Designing an antibody Fv against Drosophila mRpL10

The target is the large ribosomal subunit protein uL10m (mRpL10) from Drosophila melanogaster.

Target sequence: RGKINIQRPKAPHYERARVVAVTQPKYPELPKAKSCFKTRAERTQQQQENPYNEIIAREVRNWLDHSRLVAFFHLSSITADDIFRVRVQLHKQNLHLKSYGSKIIEQAVKNTRYEAIVPLFHSNHCIVFSPDPEKTAALLRIVRRVPQMVLLGGIVEETMLSRNQLVAYAQMPGLHAVQAQLVQTLSQAPGHLIQQLQAHQNSFVQVLDVHAKNQMNEETPKST

Starting antibody, numbered sequentially along each chain: VH: EVQLVQSGAEVKKPGESLKISCKGSGYSFTSYWIGWVRQMPGKGLEWMGIIYPGDSYTRYSPSFQGQVTISADKSITTAYLQWSSLKASDTAMYYCARLDYGDLEPFDYWGQGTLVTVSS VL: DIVMTQTPLSSPVTLGQPASISCRSSQSLVHSDGNTYLSWLQQRPGQPPRLLIYKISNRFSGVPDRFSGSGAGTDFTLKISRVEAEDVGVYYCMQATQFPYTFGGGTKVEIK

This is the structural model for those sequences.
């Protein structure tokens, strides 16, 4: 068991030793020493996952790579007809509503900077993709009338934003790539960093502050 | 609206090459799979293979591996099915179809079909 | 490969009467994500196939509610509650749970 890197040495099996994790495999990959007793569930899942799940994971990765706006939602119980109507409304705005299994999302983001999103998918969920980050406001207006979809956060121009940061982003016209990074910085920056930004963009920070309030919450619209 | 428009009918002789096309419009071409389906005269449907135009990943049904080539040109949003040497048994209707795994609605849009006739 | 077997091969039906088409798979179509990727396609004479039902029982956009799907595991049924003249054609079941995708042999619905 002293072998930390279980993938490296092929311990002389039993002819040679018990090196292996006879006592315990651990984390990433269980040894396949037990392939001779695969349960029905393991066998079924293995057969279904290898070709199908890799195909879907490529789709997820491509959407993530080519979308400048990605929004994550928790999805409460909703009928297929209702979710289809929402998908149609979103599609008219070049917003693409997708649902993927959590294991597929894990596979798609493995070894990328987006691994941090995996916990969002332990419950029922959906994702909205778009090449147009300017459609964030349209997205939030459409889902505002769908209480079964609860915004969790998103990615804009490769910058991860919390729910409140994404709402603030939606209220800023014009400067989409710079705006996302600025909103994230101002919302999370230590005090000394804020002071340096104030020297250059004090009026801009004031506008962000005003618009960072729950403008996109269900009950505090000001222009709606 | 989503459309898949295929190239016109082909009449060929055995041994000739052929490349038929399927042009997608009204959606993000590189973000959906395109599959090809054969229907021989008077018979059912047979799945030939799929391609993901975003990275050109291609997967063939075992029955068609090595017999056809599936490709795509994302700059003109077009997928292709091609033969290097046609056989009379290749006479059939060929369809392309869009596959969307994320909405759990695979095969949601189909092309109109391309009839390929191979005879001397 | 998963074999999909449809019955009957032909279903002549009087206008306004129900029709029922059965599809059986050689192994379970339940995917590891819990979904069952069983679809029904309609091919009217001279036309390409079109999607009617996906995931056993969900109607695709624009499909009349006289079409319904049911089933589980390996046994699935498409029902047309009142056959209309426009429903003439061949119906295929199809699985997308496991590659390669496979189709049933088709069931011809016709007016007698």
């Amino acid at each position: 068991r002293g072998k930390i890197n279980i993938q490296r040495p092929k311990a002389p099996h039993y002819e040679r030793a018990r090196v292996v994790a006879v006592t315990q495999p651990k984390y990433p990959e269980l040894p396949k020493a037990k392939s001779c007793f695969k349960t029905r569930a393991e066998r079924t899942q293995q057969q279904q996952e290898n070709p199908y799940n890799e195909i879907i994971a490529r789709e997820v990765r491509n959407w993530l790579d080519h979308s400048r706006l990605v929004a994550f939602f928790h999805l409460s119980s909703i009928t297929a007809d209702d979710i289809f109507r929402v998908r149609v409304q979103l599609h008219k705005q070049n917003l693409h509503l997708k649902s993927y299994g959590s294991k597929i999302i894990e596979q798609a983001v493995k070894n990328t900077r987006y691994e941090a999103i995996v916990p969002l998918f332990h419950s029922n969920h959906c994702i909205v993709f778009s090449p147009d980050p300017e459609k964030t406001a349209a997205l939030l207006r459409i889902v505002r009338r769908v209480p079964q979809m609860v915004l969790l956060g998103g990615i804009v121009e490769e910058t991860m934003l919390s729910r409140n940061q994404l709402v603030a982003y939606a209220q800023m016209p014009g400067l989409h790539a710079v705006q996302a990074q600025l909103v994230q910085t101002l919302s999370q920056a230590p005090g000394h960093l804020i002071q340096q930004l104030q020297a250059h963009q004090n009026s801009f920070v004031q506008v962000l502050d005003v618009h960072a309030k729950n403008q996109m919450n269900e009950e505090t619209p000001k222009s709606t | 609206e989503v459309q898949l428009v295929q190239s016109g009918a082909e009449v060929k002789k055995p041994g000739e090459s052929l490349k038929i096309s399927c042009k997608g419009s009204g959606y993000s071409f590189t973000s959906y799979w395109i599959g090809w389906v054969r229907q021989m005269p008077g018979k059912g449907l047979e799945w030939m293979g799929i391609i993901y135009p975003g990275d050109s990943y291609t997967r063939y049904s075992p029955s068609f591996q090595g017999q056809v080539t599936i490709s795509a040109d994302k700059s003109i949003t077009t997928a292709y099915l091609q033969w290097s040497s046609l056989k009379a048994s290749d006479t059939a209707m060929y369809y392309c179809a869009r596959l969307d795994y994320g909405d759990l609605e695979p095969f949601d849009y189909w092309g109109q079909g391309t009839l390929v006739t191979v005879s001397s | 490969d998963i074999v999909m077997t449809q019955t009957p091969l032909s279903s002549p039906v009087t206008l306004g009467q129900p029709a029922s088409i059965s599809c059986r798979s050689s192994q379970s179509l339940v995917h590891s994500d819990g979904n069952t990727y069983l679809s029904w396609l309609q091919q009217r004479p001279g036309q390409p196939p079109r999607l009617l039902i996906y995931k056993i029982s969900n109607r695709f956009s624009g499909v009349p509610d006289r079409f319904s799907g049911s089933g589980a595991g390996t046994d699935f049924t498409l029902k047309i509650s009142r056959v209309e003249a426009e429903d003439v054609g061949v119906y295929y079941c199809m699985q997308a749970t496991q590659f390669p995708y496979t189709f049933g042999g088709g069931t011809k619905v016709e007016i007698k």

Every structure and binding outcome described here is predicted by computer rather than measured.

What does heavy-chain L104W do? It enlarges a CDR-H3 leucine whose contacts are unknown, since the starting design cannot be placed reliably on the target.

Prediction: The candidate ranks just as low as the starting design. The antibody still has no dependable position, and the change is dropped.

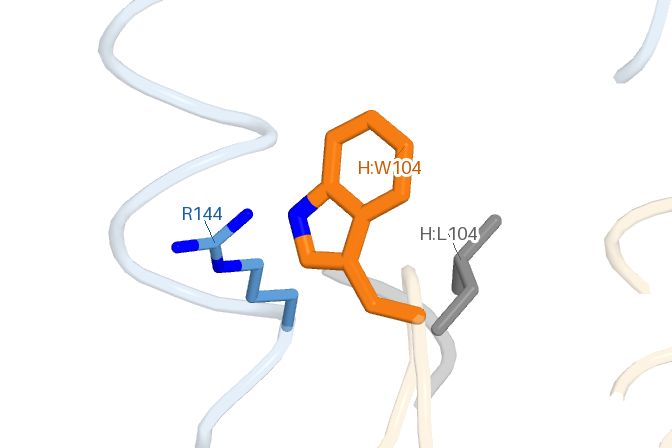
Heavy-chain L104W with target Arg144, the old binder overlaid on the new pose; the old side chain is gray, the new one orange and the target residue blue. The close-ups each come from a single predicted structure, whose polar contacts are dashed; the text follows the consensus of the predictions, so the two can differ.

What if heavy-chain R59K in CDR-H2 is paired with heavy-chain L104Y? Neither old residue has an identifiable partner.

Prediction: The ranking hardly moves and the placement stays uncertain. The starting design remains the best design so far.

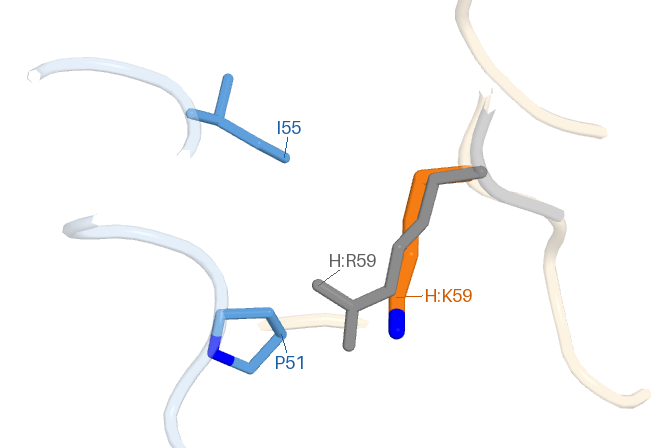
Heavy-chain R59K with target Pro51 and Ile55, the old binder overlaid on the new pose.

How does heavy-chain S31H fare? It replaces a small CDR-H1 serine, also without known contacts.

Prediction: The candidate scores far above the starting design and is kept. Heavy-chain His31 hydrogen-bonds to target Asn62 and rests against Asn62, Trp63 and His66 on a target helix. Its ring offers both a flat surface and polar nitrogens, which probably suits this partly aromatic, partly polar patch.

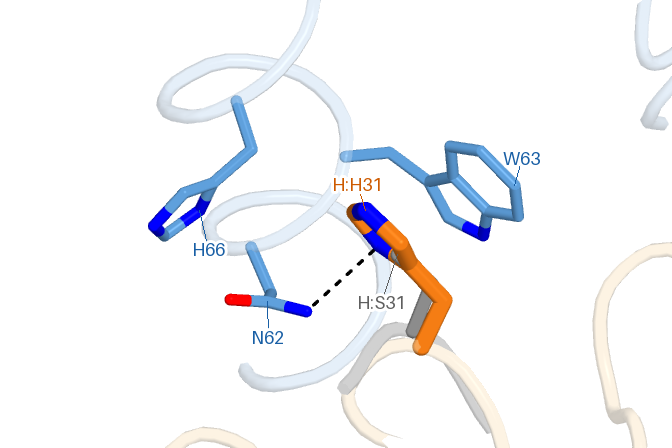
Heavy-chain S31H with target Asn62, Trp63 and His66.

What follows from heavy-chain H31S, L104Y and E105L? His31 lies on that helical patch, while Leu104 and Glu105 in CDR-H3 have no lasting target contact.

Prediction: The modelled interaction gets weaker, and the changes are discarded. Heavy-chain Ser31 touches only target Trp63, heavy-chain Tyr104 meets target Ser99, and heavy-chain Leu105 finds no partner. Serine may be too short to cover the patch, though the changes are not separated.

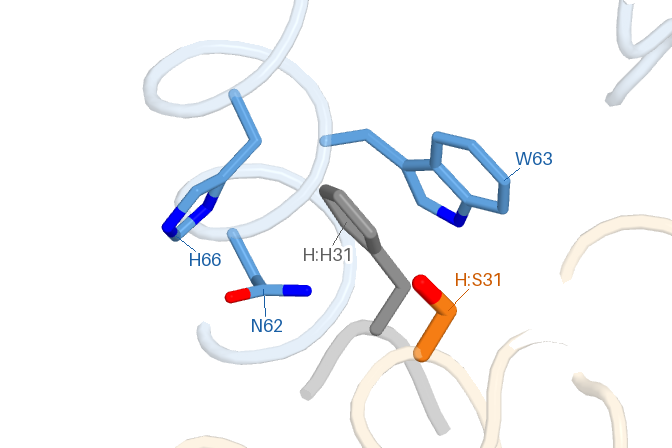
Heavy-chain H31S with target Asn62, Trp63 and His66.

How do heavy-chain H31M and R59F perform with light-chain Y54P? His31 contacts target Asn62, Trp63 and His66, Arg59 touches target Pro51, and the light-chain framework tyrosine has no regular partner.

Prediction: The candidate ranks about level with the best design so far and is not adopted. Heavy-chain Met31 covers the same patch without the hydrogen bond, and heavy-chain Phe59 meets target Ile55. The antibody shifts, exchanging other contacts too. This hints that coverage by residue 31 matters more than its hydrogen bond.

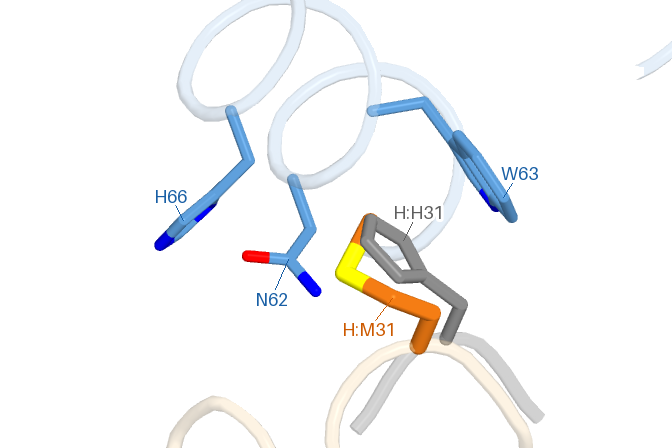
Heavy-chain H31M with target Asn62, Trp63 and His66, the old binder overlaid on the new pose.

What about heavy-chain L104Y with light-chain D33Y in CDR-L1? Neither old residue touches the target consistently.

Prediction: Predicted binding is about the same, so neither change is kept. Heavy-chain Tyr104 hydrogen-bonds to the backbone of target Ser99, while light-chain Tyr33 stays unengaged. Hydrogen bonds from heavy-chain His31 to target Asn62 and from heavy-chain Tyr32 to target Lys98 disappear, perhaps cancelling the gain.

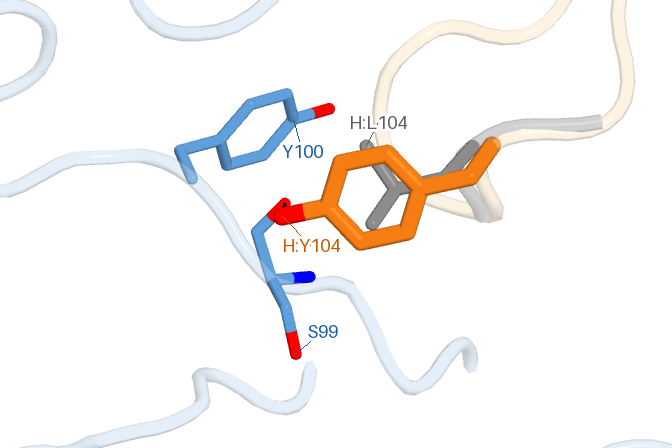
Heavy-chain L104Y with target Ser99 and Tyr100.

What happens when heavy-chain H31S and L104Y accompany light-chain F99W? His31 occupies its helical patch, Leu104 has no partner, and Phe99 in CDR-L3 lies against target Pro51 and Ile55.

Prediction: The candidate scores far below the best design so far and is dropped. It can no longer be placed reliably. Losing the histidine plausibly contributes, and the bulkier tryptophan may crowd target Pro51 and Ile55.

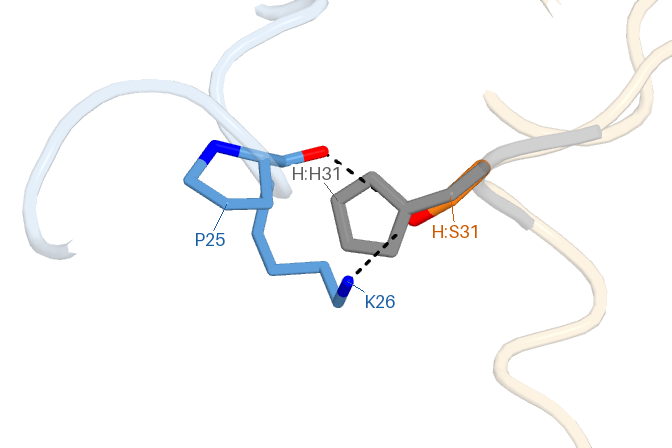
Heavy-chain H31S with target Pro25 and Lys26, the old binder overlaid on the new pose.

What comes of heavy-chain L104Y and E105F? Both replace CDR-H3 residues lacking steady contacts.

Prediction: The modelled interface improves, making this the best design so far. The antibody shifts, but neither ring holds a steady target contact, so direct contacts do not explain the gain. Removing a negative charge or adding aromatic bulk may reseat the loop.

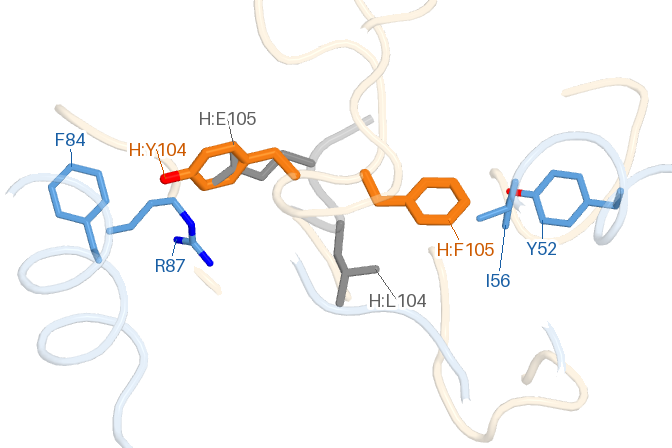
Heavy-chain E105F and L104Y with target Tyr52, Ile56, Phe84 and Arg87, the old binder overlaid on the new pose.

What does light-chain D33Y do alone on this background? Asp33 still has no consistent partner.

Prediction: The ranking is essentially unchanged, and the aspartate stays. The tyrosine hydrogen-bonds to target Tyr52 and touches target Gly101 and Ile104, while heavy-chain Tyr104 reaches target Phe84 and Arg87. Losses elsewhere, including the salt bridge from heavy-chain Asp103 to target Lys98, may offset these additions.

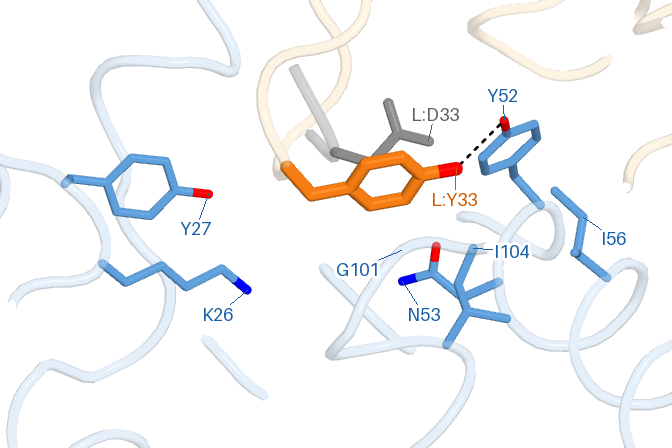
Light-chain D33Y with target Lys26, Tyr27, Tyr52, Asn53, Ile56, Gly101 and Ile104.

How do heavy-chain H31S and P106G fare with light-chain D33F? Of the old residues, only His31 steadily engages the target, at Asn62, Trp63 and His66.

Prediction: Predicted binding is much weaker, and the candidate is set aside. In a shifted pose, heavy-chain Ser31 retains only target Trp63, while light-chain Phe33 touches target Gly101 and Ser102. Reduced helix coverage is a likely cost, and exchanging rigid proline for glycine may loosen CDR-H3.

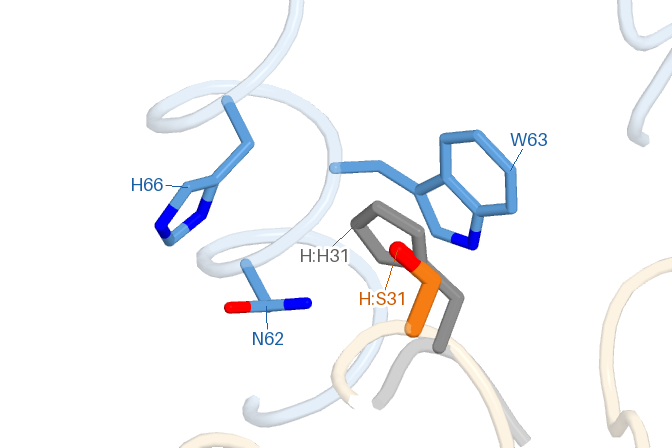
Heavy-chain H31S with target Asn62, Trp63 and His66.

What if the combination is heavy-chain H31T and P106G with light-chain D33Y? Again His31 sits on the helix, and the other old residues lack partners.

Prediction: This candidate also ranks far lower and is dropped. Heavy-chain Thr31 reaches only target Trp63, and light-chain Tyr33 meets target Gly101, Lys103 and Ile104. The pose shifts, and heavy-chain Tyr52 loses its packing against target Glu59. Threonine seems too short as well, although the glycine may share the blame.

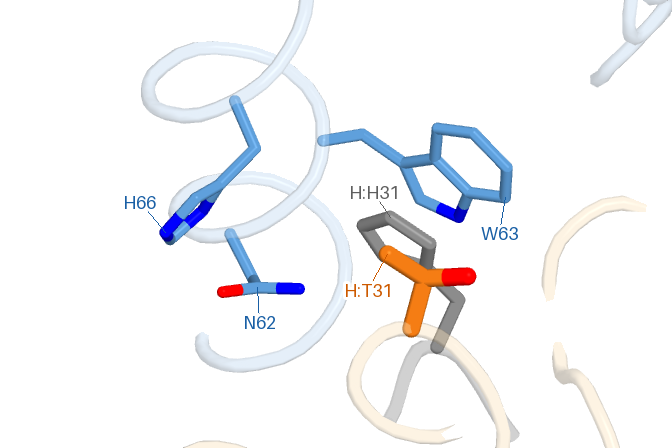
Heavy-chain H31T with target Asn62, Trp63 and His66.

What results from heavy-chain G54S and L99I with light-chain N58S? Gly54 in CDR-H2 and Leu99 in CDR-H3 make no lasting contact, and Asn58 in CDR-L2 just grazes target Ala80.

Prediction: The candidate scores slightly above the best design so far, and all its changes carry forward. Heavy-chain Ser54 hydrogen-bonds to target Asn62, the other new residues have no partners, and heavy-chain His31 loses target His66. The added hydroxyl is a plausible source of the gain, but is not tested alone.

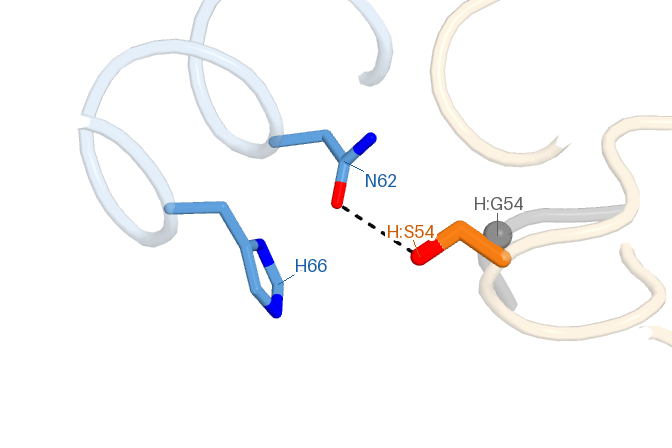
Heavy-chain G54S with target Asn62 and His66.

How does the design respond to heavy-chain T30N, H31L, Y52H, D100K and Y101N? Thr30, His31 and Tyr52 all engage target Asn62, with His31 also on target Trp63 and Tyr52 on target Arg58 and Glu59. Asp100 lies near target Glu59 and forms a salt bridge with target Lys98. Tyr101 rests against target Tyr52, Ile55, Ile56 and Glu59.

Prediction: The modelled interface deteriorates sharply, and nothing is kept. No reliable placement survives. Reversing the charge opposite target Lys98 and removing tyrosines from the helix face could both hurt, but their effects cannot be disentangled from the rest.

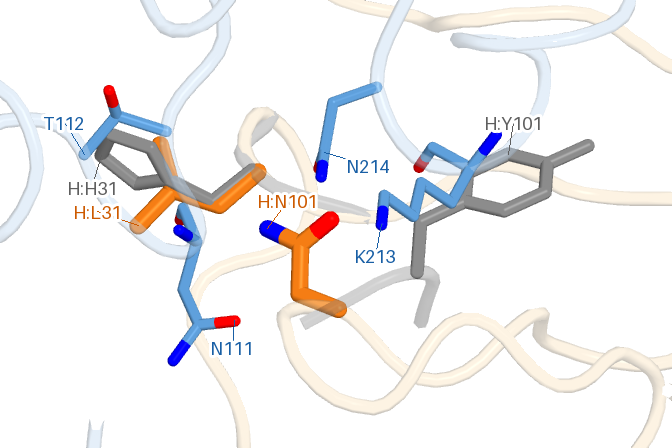
Heavy-chain Y101N and H31L with target Asn111, Thr112, Lys213 and Asn214, the old binder overlaid on the new pose.

What do heavy-chain W33V, G102N, Y104L and F105Y do? Trp33 in CDR-H1 covers target Ile55 and Arg58 and hydrogen-bonds to target Glu59. The Gly102 backbone bonds to target Glu59 and Ser99, while Tyr104 touches target Phe84 and Phe105 touches target Tyr52.

Prediction: The modelled interaction gets much weaker, so the candidate is discarded. The antibody sits differently, with heavy-chain Val33 on target Phe84 and Val88, heavy-chain Asn102 on target Gln89 and Lys92, and the other new residues unengaged. The earlier pose may depend on tryptophan's broad ring, the close approach glycine allows, or both.

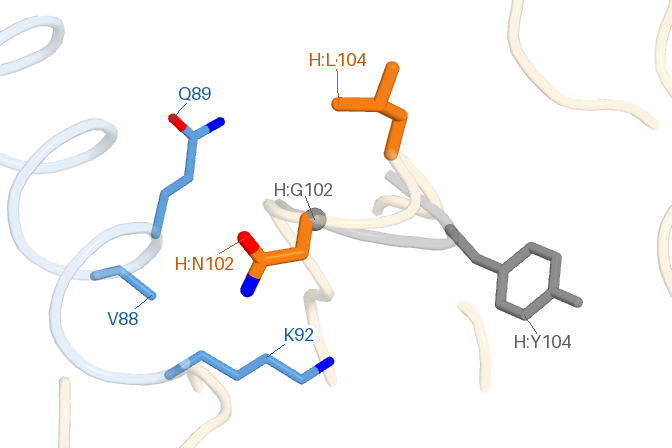
Heavy-chain G102N and Y104L with target Val88, Gln89 and Lys92, the old binder overlaid on the new pose.

What about heavy-chain D103E, Y104T and P106S with light-chain D33Y and S58N? Asp103 forms salt bridges with target Arg87 and Lys98, Tyr104 touches target Phe84, and the rest have no regular partners.

Prediction: The candidate ranks slightly higher and becomes the best design so far. Heavy-chain Glu103 keeps only the bridge to target Arg87, and heavy-chain Thr104 and Ser106 make no steady contact. Light-chain Tyr33 lies against target Lys103, and light-chain Asn58 brushes target Ala80. Heavy-chain Asp55 and Phe105 gain packing on target Arg58 and Ile56, respectively. The added packing may narrowly outweigh the losses, but no single change can be credited.

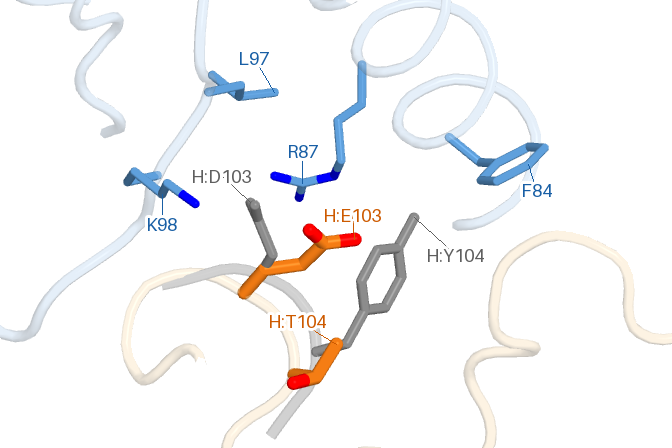
Heavy-chain D103E and Y104T with target Phe84, Arg87, Leu97 and Lys98.

How does heavy-chain S106G perform with light-chain V30K and N58S? Ser106 and the CDR-L1 residue Val30 lack partners, and Asn58 only skims target Ala80.

Prediction: The modelled interaction holds about steady, and the changes are not adopted. None of the new residues engages the target consistently. Contacts gained elsewhere, including a hydrogen bond from heavy-chain Arg59 to the backbone of target Gln48, apparently add little. Glycine at heavy-chain position 106 is tolerated here, which suggests that losing heavy-chain His31 mattered in the earlier P106G candidates.

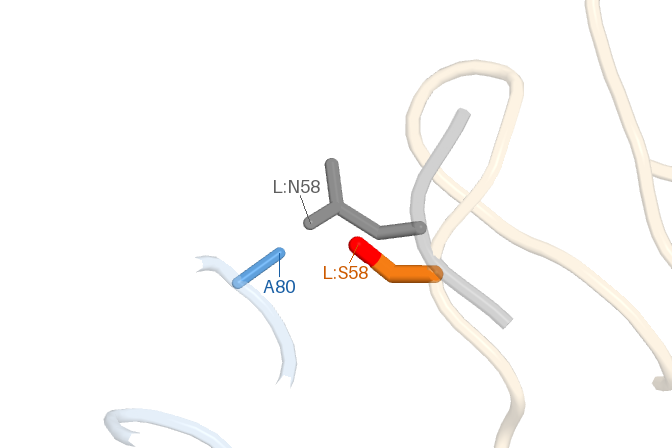
Light-chain N58S with target Ala80.

What does light-chain V30K do by itself? The valine has no lasting contact with the target.

Prediction: The candidate scores about the same, and valine stays. The lysine finds no partner either. Nearby light-chain Ser32 gains contacts with target Gln45 and Glu49, while heavy-chain Tyr57 loses target Ile55 and heavy-chain Phe105 loses target Tyr52, possibly an even trade.

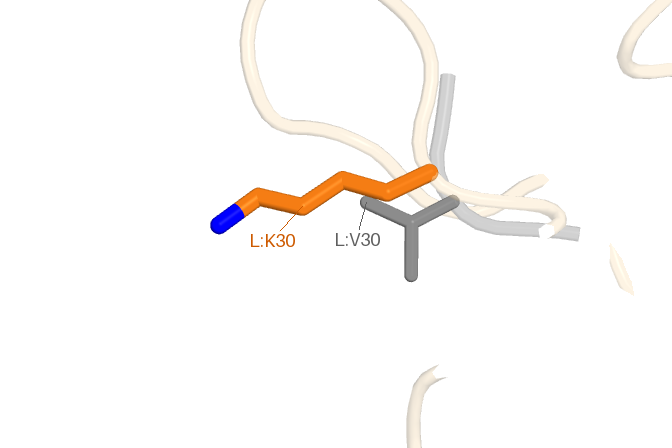
Light-chain V30K, with no target residue close enough to be drawn.

The best design overall ranks far higher than the start and has a confidently predicted interface. Relative to the start, it carries heavy-chain S31H, G54S, L99I, D103E, L104T, E105F and P106S, plus light-chain D33Y.

Final design: VH: EVQLVQSGAEVKKPGESLKISCKGSGYSFTHYWIGWVRQMPGKGLEWMGIIYPSDSYTRYSPSFQGQVTISADKSITTAYLQWSSLKASDTAMYYCARIDYGETFSFDYWGQGTLVTVSS VL: DIVMTQTPLSSPVTLGQPASISCRSSQSLVHSYGNTYLSWLQQRPGQPPRLLIYKISNRFSGVPDRFSGSGAGTDFTLKISRVEAEDVGVYYCMQATQFPYTFGGGTKVEIK

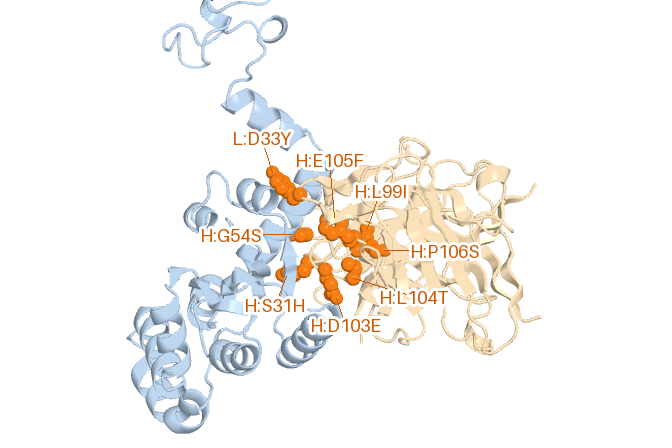
The whole final complex, with the target pale blue, the binder pale orange and side chains that differ from the start as orange spheres.

The predictions favor a binder that covers the target's helical face from Pro51 to His66. The clearest preference is at heavy-chain position 31, for a side chain able to reach across the patch around target Trp63. Histidine alone brings a large gain, and methionine appears tolerated. Candidates that swap histidine for serine or threonine rank lower, as does the heavily changed one with leucine.

Along that face, the models favor aromatic side chains: heavy-chain Trp33, Tyr52, Tyr57, Tyr101 and Phe105 and light-chain Phe99 together cover target Pro51, Tyr52, Ile55, Ile56 and Arg58. Small residues supply hydrogen bonds, from heavy-chain Ser54 to target Asn62 and from the heavy-chain Gly102 backbone to target Glu59 and Ser99. Acidic heavy-chain Asp55, Asp100 and Glu103 pair with target Arg58, Lys98 and Arg87, respectively, and light-chain Arg59 pairs with target Asp81. These preferences are inferred from contacts and combined changes, so they are less certain.

Heavy-chain positions 104 and 106 and light-chain positions 30, 33 and 58 appear more permissive, and extra contacts there need not raise the ranking. The predictions argue against shortening heavy-chain His31, and against combinations that strip the central aromatic rings, reverse the charge of heavy-chain Asp100 or add a side chain at heavy-chain Gly102.